The surface that the nanobody covered on its target, a class 3 adenylate cyclase from Variovorax, was centered on an exposed loop and bordered by β-strands and parts of helices. It offered charged side chains, small nonpolar patches and backbone groups available for hydrogen bonding. Every structure and binding outcome described here was predicted by computer rather than measured.

The target sequence was: MADSSNFPDVLFFIPDIGGFTKFISETEITHSQHIIRELLELLVDSNEIGLEVSEFEGDAVLFFCTTPPTLEELLGQAKKMFLNFHLHLKEKEKGRMCQCGACARMHQLTLKFIAHSGPASTMDIKGHSKFIGKSVIVAHRLLKNTVPAAEYLLVTQETLERLNSRQAPPISFESGSCRYDEIGEVPYRHHSMACYLDELQA

The starting nanobody sequence was: QVQLQESGGGLVQAGGSLRLSCAASGSVDSIDITGWYRQAPGKEREFVAAINSEDGTSYADSVKGRFTISRDNAKNTVYLQMNSLKPEDTAVYYCAVQLEDNPWPLYWGQGTQVTVSS

This is the structural model for those sequences.
Amino acid sequence: MADSSNFPDVLFFIPDIGGFTKFISETEITHSQHIIRELLELLVDSNEIGLEVSEFEGDAVLFFCTTPPTLEELLGQAKKMFLNFHLHLKEKEKGRMCQCGACARMHQLTLKFIAHSGPASTMDIKGHSKFIGKSVIVAHRLLKNTVPAAEYLLVTQETLERLNSRQAPPISFESGSCRYDEIGEVPYRHHSMACYLDELQA
Amino acid sequence: QVQLQESGGGLVQAGGSLRLSCAASGSVDSIDITGWYRQAPGKEREFVAAINSEDGTSYADSVKGRFTISRDNAKNTVYLQMNSLKPEDTAVYYCAVQLEDNPWPLYWGQGTQVTVSS
Repeated sequence: MADSSNFPDVLFFIPDIGGFTKFISETEITHSQHIIRELLELLVDSNEIGLEVSEFEGDAVLFFCTTPPTLEELLGQAKKMFLNFHLHLKEKEKGRMCQCGACARMHQLTLKFIAHSGPASTMDIKGHSKFIGKSVIVAHRLLKNTVPAAEYLLVTQETLERLNSRQAPPISFESGSCRYDEIGEVPYRHHSMACYLDELQA
Repeated sequence: QVQLQESGGGLVQAGGSLRLSCAASGSVDSIDITGWYRQAPGKEREFVAAINSEDGTSYADSVKGRFTISRDNAKNTVYLQMNSLKPEDTAVYYCAVQLEDNPWPLYWGQGTQVTVSS
């Protein structure tokens, strides 16, 4: 049973913090660790559509679910995480007393979201359940893509075909694709999240 | 921060080939995406091809199969191999990068002219 087409479909949803490498490379490692922990916990606490956490991956959370949402529900979830993320950073910056590199650079952190669905299975490794197969590999490869923006929701074509939705994505979801060795071309749509920042200016 | 120098443009007959180069200097370790864009007279700048730090690539539909993007990390240089050139490929070609540690804004080169004659 090496054929992954017999496995149930899983949605992988990965919020990923941009600018993390530079942020962590600043002095004051204790402060940067606290800030990143708060942000990852905030992403988990913002979950409203029944996503489950598979693992924490440094600057990202690998969420999954087996009951497909609608595109509207997925976008709403991304928007909730996005607004809470940026509100938290804005409020931490207002209240800061520290002038360390990490604290001074909080406004440079960004958030993007990768959604990919496909057949996936789990394997136990020393009591820890981990997803295996092409679908989870594709989801992770898409963390490095070619979208020329910092903050967006990227939804693969395979995901769009599996969502609980009959409508084509709105025009604000631009077409794109990225080709990876051993995987081939992965077509997707992406939707800018930057316009939602205006909702924080009240 | 990052400076980009395009080269390799010129005049070529239809059906011919050119290779564009984008050499990066400065804070090159932070480059995440390098892309090629082009702008014909009277038209908006349009995407051509891009490559990321893990060799993920993408192409505009109009160039798939004819153009190839590649990277030489030792030279901090990204190439655009353009084969089977058409008059419609005539444009100023721009290199642009997006940095991982400062994803805003894109950094642009000065551009190199490509002219494809019938």

Residues were numbered sequentially along each chain, without an antibody numbering scheme. In the starting model, the binder's three variable loops, CDR1 to CDR3, converged on the target loop running from K144 to E151. Binder residues D32 and E100 formed salt bridges with target K144, while I33, A50 and S58 gathered around target T146. At the margins, binder T57 paired its backbone with target R179, and framework residue K64 formed a salt bridge with target E185. Each trial made substitutions in the best design so far, called the reference, which was initially the starting nanobody.

Trial 1 combined D32V in CDR1 with D101S in CDR3, and the pair lowered the predicted affinity relative to the reference. Binder D32 had formed a salt bridge with target K144, and D101 had rested against target K22. Each substitution removed a negative charge beside a lysine, which may have weakened the attraction between the proteins. However, the variant could not be placed reliably on the target, and the two effects could not be separated. The reference was kept.

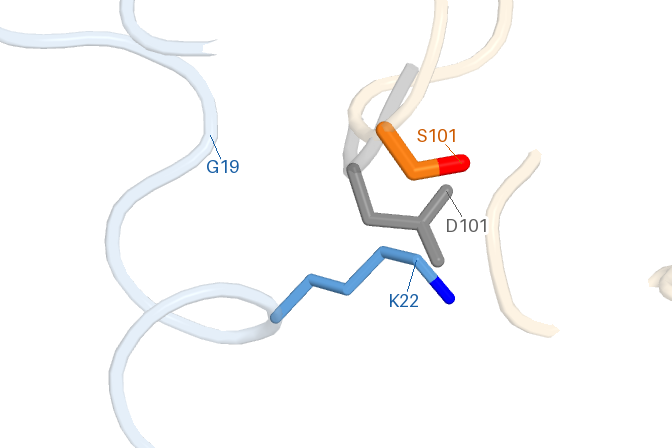
The D101S substitution near target G19 and K22, with the old side chain in gray, the new one in orange and target residues in blue. These views use one predicted model apiece and draw its polar contacts as dashes; only those that persist from model to model count as bonds in the text.

In trial 2, with D32E alone, the binder was predicted to hold the target less firmly. Glutamate preserved the charge that had paired with target K144 but carried it one methylene farther from the backbone. No dependable binding pose emerged, so the cause remained uncertain. Keeping the charge was evidently not enough in this design, and D32 stayed.

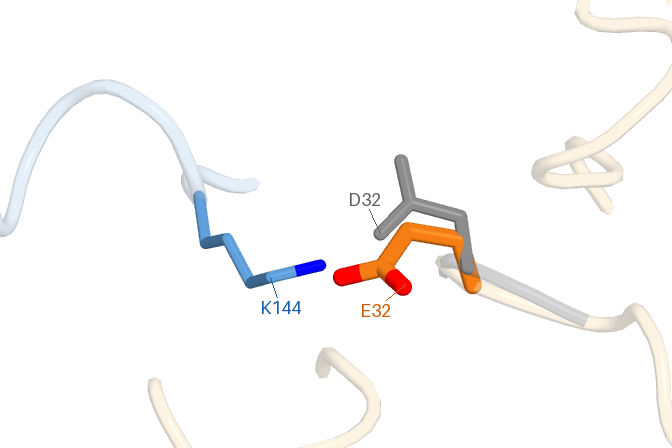
The D32E substitution beside target K144.

Trial 3 introduced G56A in CDR2, which greatly stabilized the modelled complex. The glycine had only grazed target T146, C178, R179 and Y180, whereas the alanine methyl group packed against Y180. Elsewhere, binder Q98 gained contact with target P148, and binder N52 stopped leaning on K144 while keeping its hydrogen bonds. The methyl group probably filled a small space beside the tyrosine, and alanine may also have steadied the loop, since it allows fewer backbone conformations than glycine. This variant became the reference.

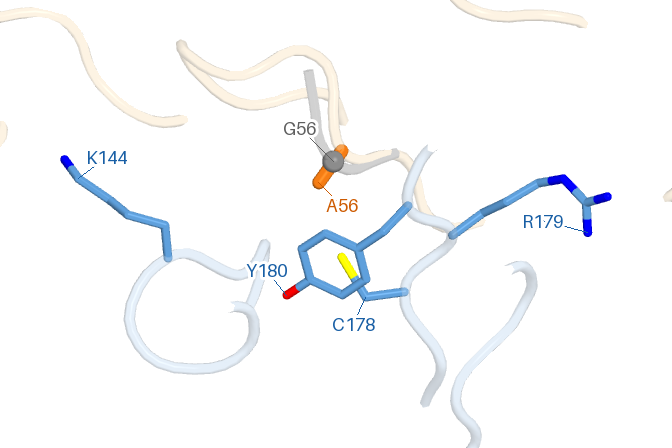
The G56A substitution with target K144, C178, R179 and Y180.

For the A56Y variant of trial 4, the predicted affinity declined sharply. The compact alanine that had fitted against target Y180 gave way to a large aromatic ring, and the model no longer settled on a credible pose. Together, glycine, alanine and tyrosine suggested a shallow space that rewarded a methyl group but could not house a ring. A56 was retained.

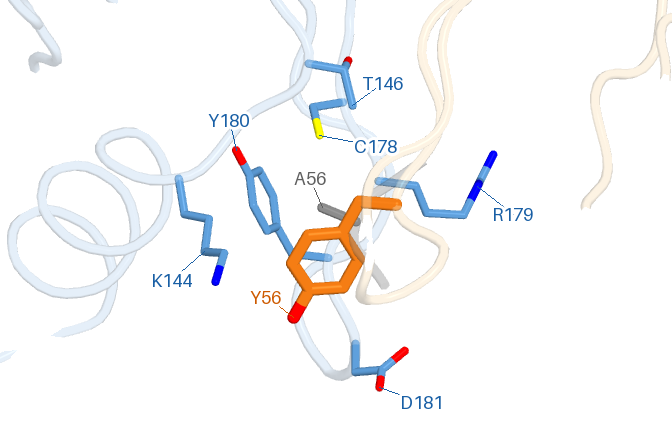
The A56Y substitution with target K144, T146 and C178 through D181.

In trial 5, E54D in CDR2 proved essentially a non-event for predicted binding. Binder E54 had lain against target K144 without forming a salt bridge. The shorter aspartate scarcely reached that lysine, but the neighboring binder residue S53 gained a hydrogen bond to it. One modest contact may have offset the other, and the reference was unchanged.

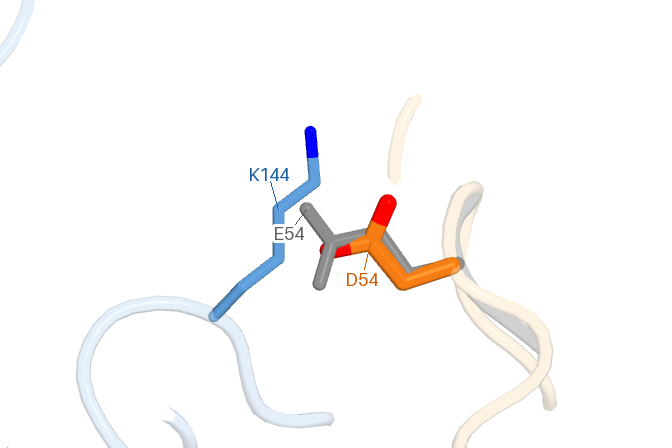
The E54D substitution beside target K144.

Trial 6 made the CDR2 substitution N52Y, which reduced the computed affinity relative to the reference. The small amide of binder N52 had hydrogen-bonded to the backbone of target K144 and N145. With tyrosine, the binder adopted a different pose, in which the new residue packed against target M97 and Q99 and hydrogen-bonded to the M97 backbone and to Q99. Tyrosine probably could not reproduce the close polar fit of asparagine, and the new arrangement did not make up for it. N52 was kept.

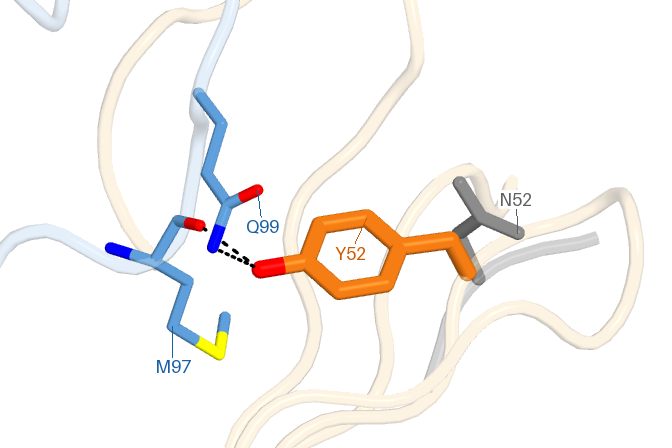
The N52Y substitution with target M97 and Q99, showing the old binder superimposed on the new pose.

In trial 7, with S58N in CDR2 and P103G in CDR3, the binder was expected to hold the target far less firmly. Binder S58 had hydrogen-bonded to target T146, and P103 had packed against target A150. Asparagine changed the reach of the polar group, while glycine removed both the proline ring and its restraint on the backbone. Either could have been damaging, but the variant gave no trustworthy pose from which to judge. Neither was carried forward.

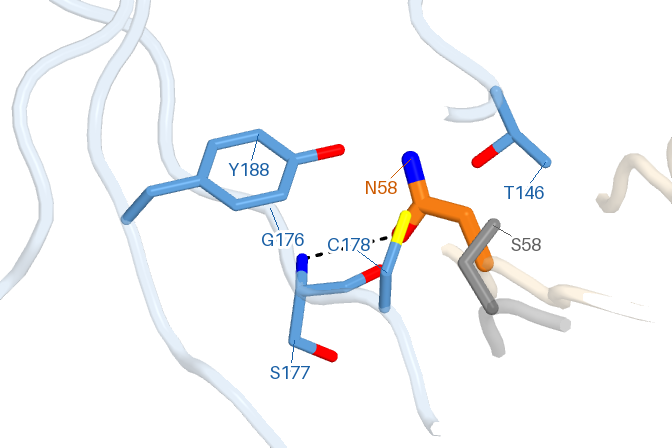
The S58N substitution with target T146, G176, S177, C178 and Y188.

Trial 8 paired V28T in CDR1 with P105V in CDR3, and together they strongly stabilized the predicted complex. Neither position made a lasting contact with the target, before or after. The visible change was at binder W104, which now packed against target Q108, T110 and A150. Replacing the adjacent proline may have freed CDR3 to bring the tryptophan onto this surface, although the effect of P105V was not isolated from that of V28T. Both substitutions entered the reference.

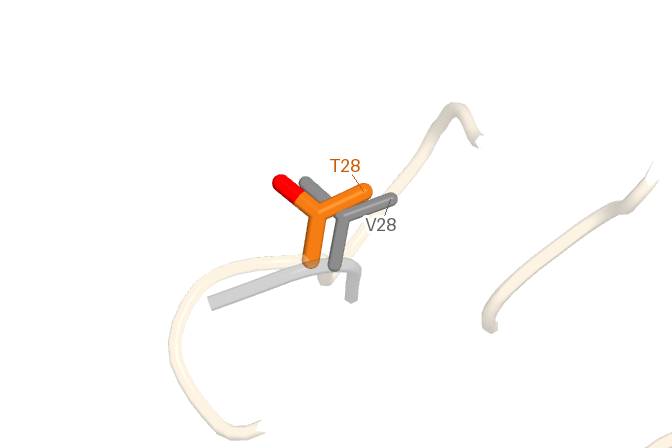
The V28T substitution, with no target residue near enough to be drawn.

For the variant of trial 9, carrying T57A in CDR2 and D101Y in CDR3, the computed affinity fell steeply. Binder residue 57 kept its backbone hydrogen bond to target R179. D101, which formed a salt bridge with target K22 in this reference model, became a tyrosine that merely packed against the lysine, and binder E100 lost its salt bridge with K144. Disturbance of these CDR3 charge pairs was a plausible explanation, but a contribution from T57A could not be excluded. The reference stood.

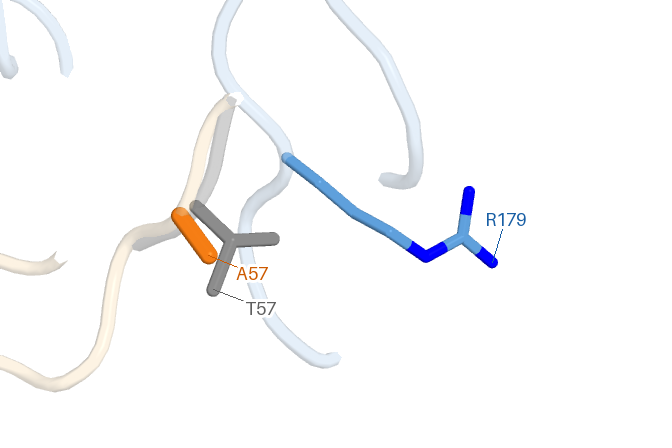
The T57A substitution beside target R179.

In trial 10, W104R in CDR3 was a gain for predicted binding. The tryptophan had lain against target Q108, T110 and A150. Arginine kept the contact with T110, hydrogen-bonded to the backbone of Q108 and L109, and formed a salt bridge with target E151. Its long aliphatic stem could still pack, while its guanidinium group could serve both backbone carbonyls and a carboxylate. This patch thus appeared better suited to a positively charged hydrogen-bond donor than to an aromatic ring, and R104 joined the reference.

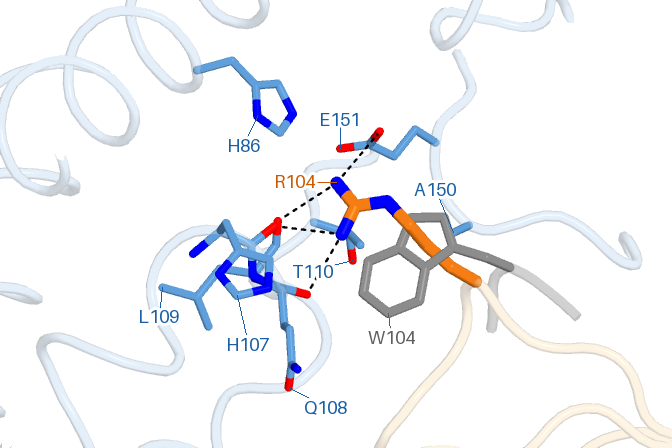
The W104R substitution with target H86, H107, Q108, L109, T110, A150 and E151.

Trial 11 combined S58R in CDR2 with L106S in CDR3, greatly lowering the predicted affinity relative to the reference. The hydrogen bond from binder S58 to target T146 disappeared, and the arginine only brushed T146, P148, S177 and Y188. Serine at 106 gave up the leucine's faint contact with target P148, and binder R104 lost its hydrogen bonds to the Q108 and L109 backbone. Both loops were therefore affected, and the loss could not be assigned to one substitution. Both were discarded.

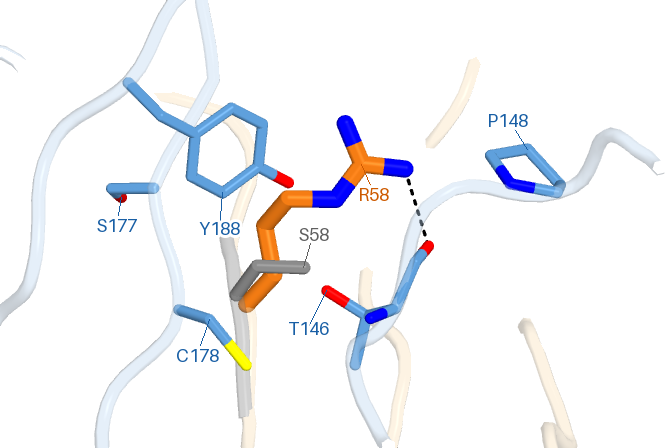
The S58R substitution with target T146, P148, S177, C178 and Y188.

In trial 12, with E54L, the modelled binder held the target about as firmly as before. Leucine packed against target K144 as glutamate had, while binder S58 added packing against T146 and a hydrogen bond to the backbone of target S177. Since glutamate, aspartate and leucine all performed similarly, neither charge nor exact length seemed important at position 54. The reference kept E54.

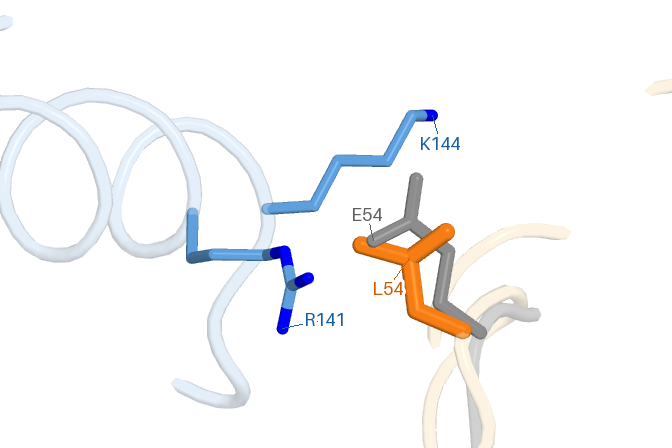
The E54L substitution with target R141 and K144.

Trial 13 joined I33Y in CDR1 to N52L in CDR2, destabilizing the computed complex. Tyrosine extended the isoleucine's contact with target T146 to include P148. Leucine packed against target K144, N145 and T146, but its side chain could not make the asparagine's hydrogen bonds to the backbone. Binder S58 gained packing on T146, whereas Q98 lost its contact with P148 and R104 its hydrogen bond to Q108. As in trial 6, added packing did not appear to repay lost hydrogen bonds, although I33Y may have shared responsibility. The pair was not adopted.

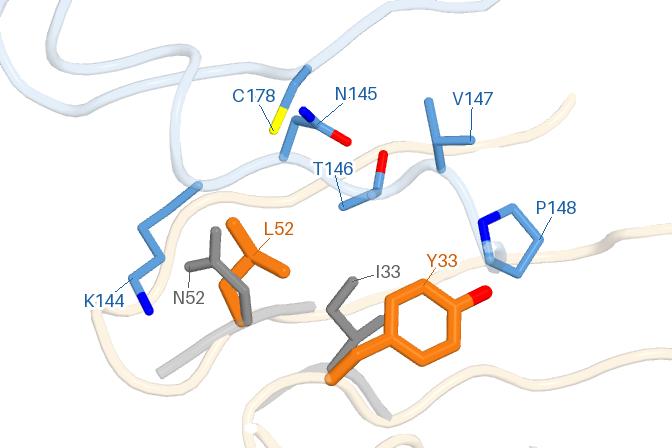
The N52L and I33Y substitutions with target K144 through P148 and C178.

For the T57W variant of trial 14, the predicted affinity held roughly steady. The backbone hydrogen bond to target R179 persisted, and the indole ring added packing against that arginine without evident benefit. Threonine, alanine and tryptophan had all preserved this bond, as expected of an interaction between main chains. T57 remained in the reference.

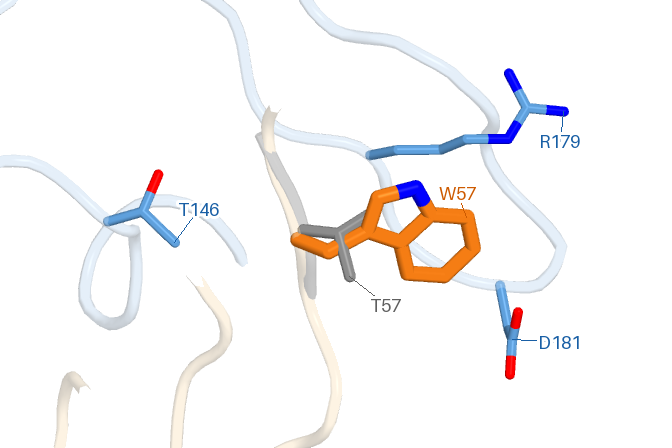
The T57W substitution with target T146, R179 and D181.

In trial 15, D32Q made little difference to predicted binding. In this reference, binder D32 had only a glancing contact with target K144, and glutamine did likewise. Binder R104 gained packing against target A150, while Q98 lost its contact with P148. The contrast with D32E may have reflected the changed background, since the original salt bridge was no longer there to be disturbed. The substitution was not kept.

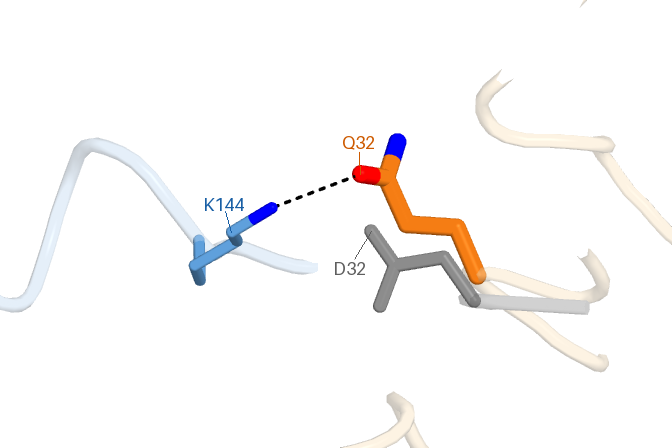
The D32Q substitution beside target K144.

Trial 16 introduced D101N, which left the predicted affinity near that of the reference. Binder D101 rested against target K22 in this model, and the similarly shaped but neutral asparagine did the same. The negative charge therefore seemed dispensable here, a caution against blaming the losses in trials 1 and 9 on that charge alone. The reference was unchanged.

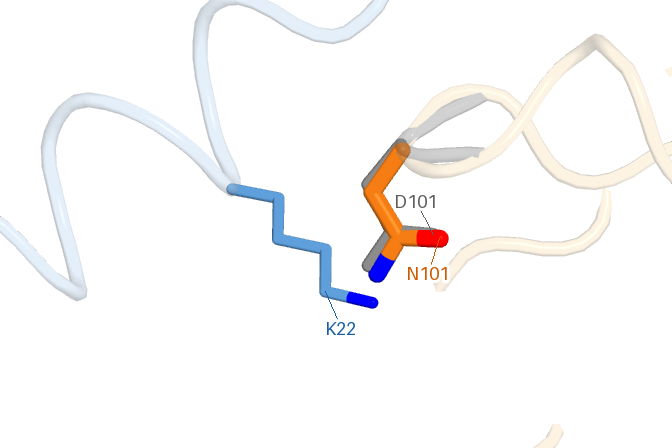
The D101N substitution beside target K22.

The best design overall was the one from trial 10, carrying V28T, G56A, W104R and P105V. It was predicted to bind far better than the starting nanobody, and its interface was modelled with confidence.

Its sequence was: QVQLQESGGGLVQAGGSLRLSCAASGSTDSIDITGWYRQAPGKEREFVAAINSEDATSYADSVKGRFTISRDNAKNTVYLQMNSLKPEDTAVYYCAVQLEDNPRVLYWGQGTQVTVSS

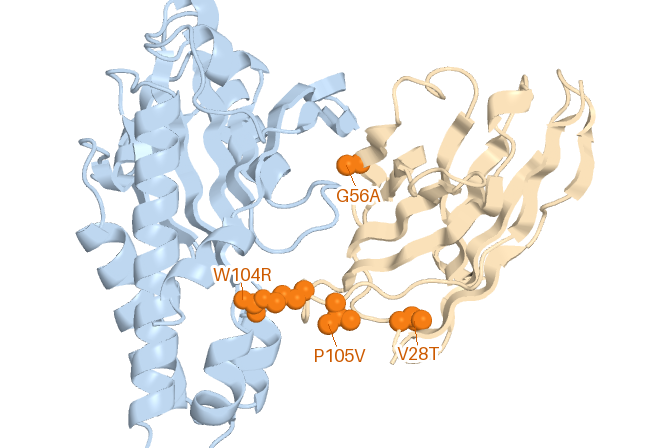
The final complex, with the target in pale blue, the binder in pale orange and side chains that differ from the start as orange spheres.

Taken together, the predictions favored a binder that fitted the central target loop closely with compact side chains. Asparagine at binder position 52 bonded to the backbone of target K144 and N145, and serine at 58 bonded to T146, although the serine was only ever replaced alongside another residue. Binder I33, A50, Q98 and P103 covered target T146 through A150, and E100 and K64 paired with target K144 and E185, but none of these was tested alone. The clearest preferences were for alanine at 56, against target Y180, and arginine at 104, reaching target E151 and the Q108 and L109 backbone. T28 and V105 were favored as a pair, apparently by acting indirectly.

The predictions tolerated aspartate or leucine at 54, tryptophan at 57 and, in the improved background, glutamine at 32 or asparagine at 101, with no clear gain from any. They disfavored a bulky ring at 52 or 56, glutamate at 32 in the starting design, and combinations that gave up the hydrogen bonds of N52 or S58 or the salt bridge of E100.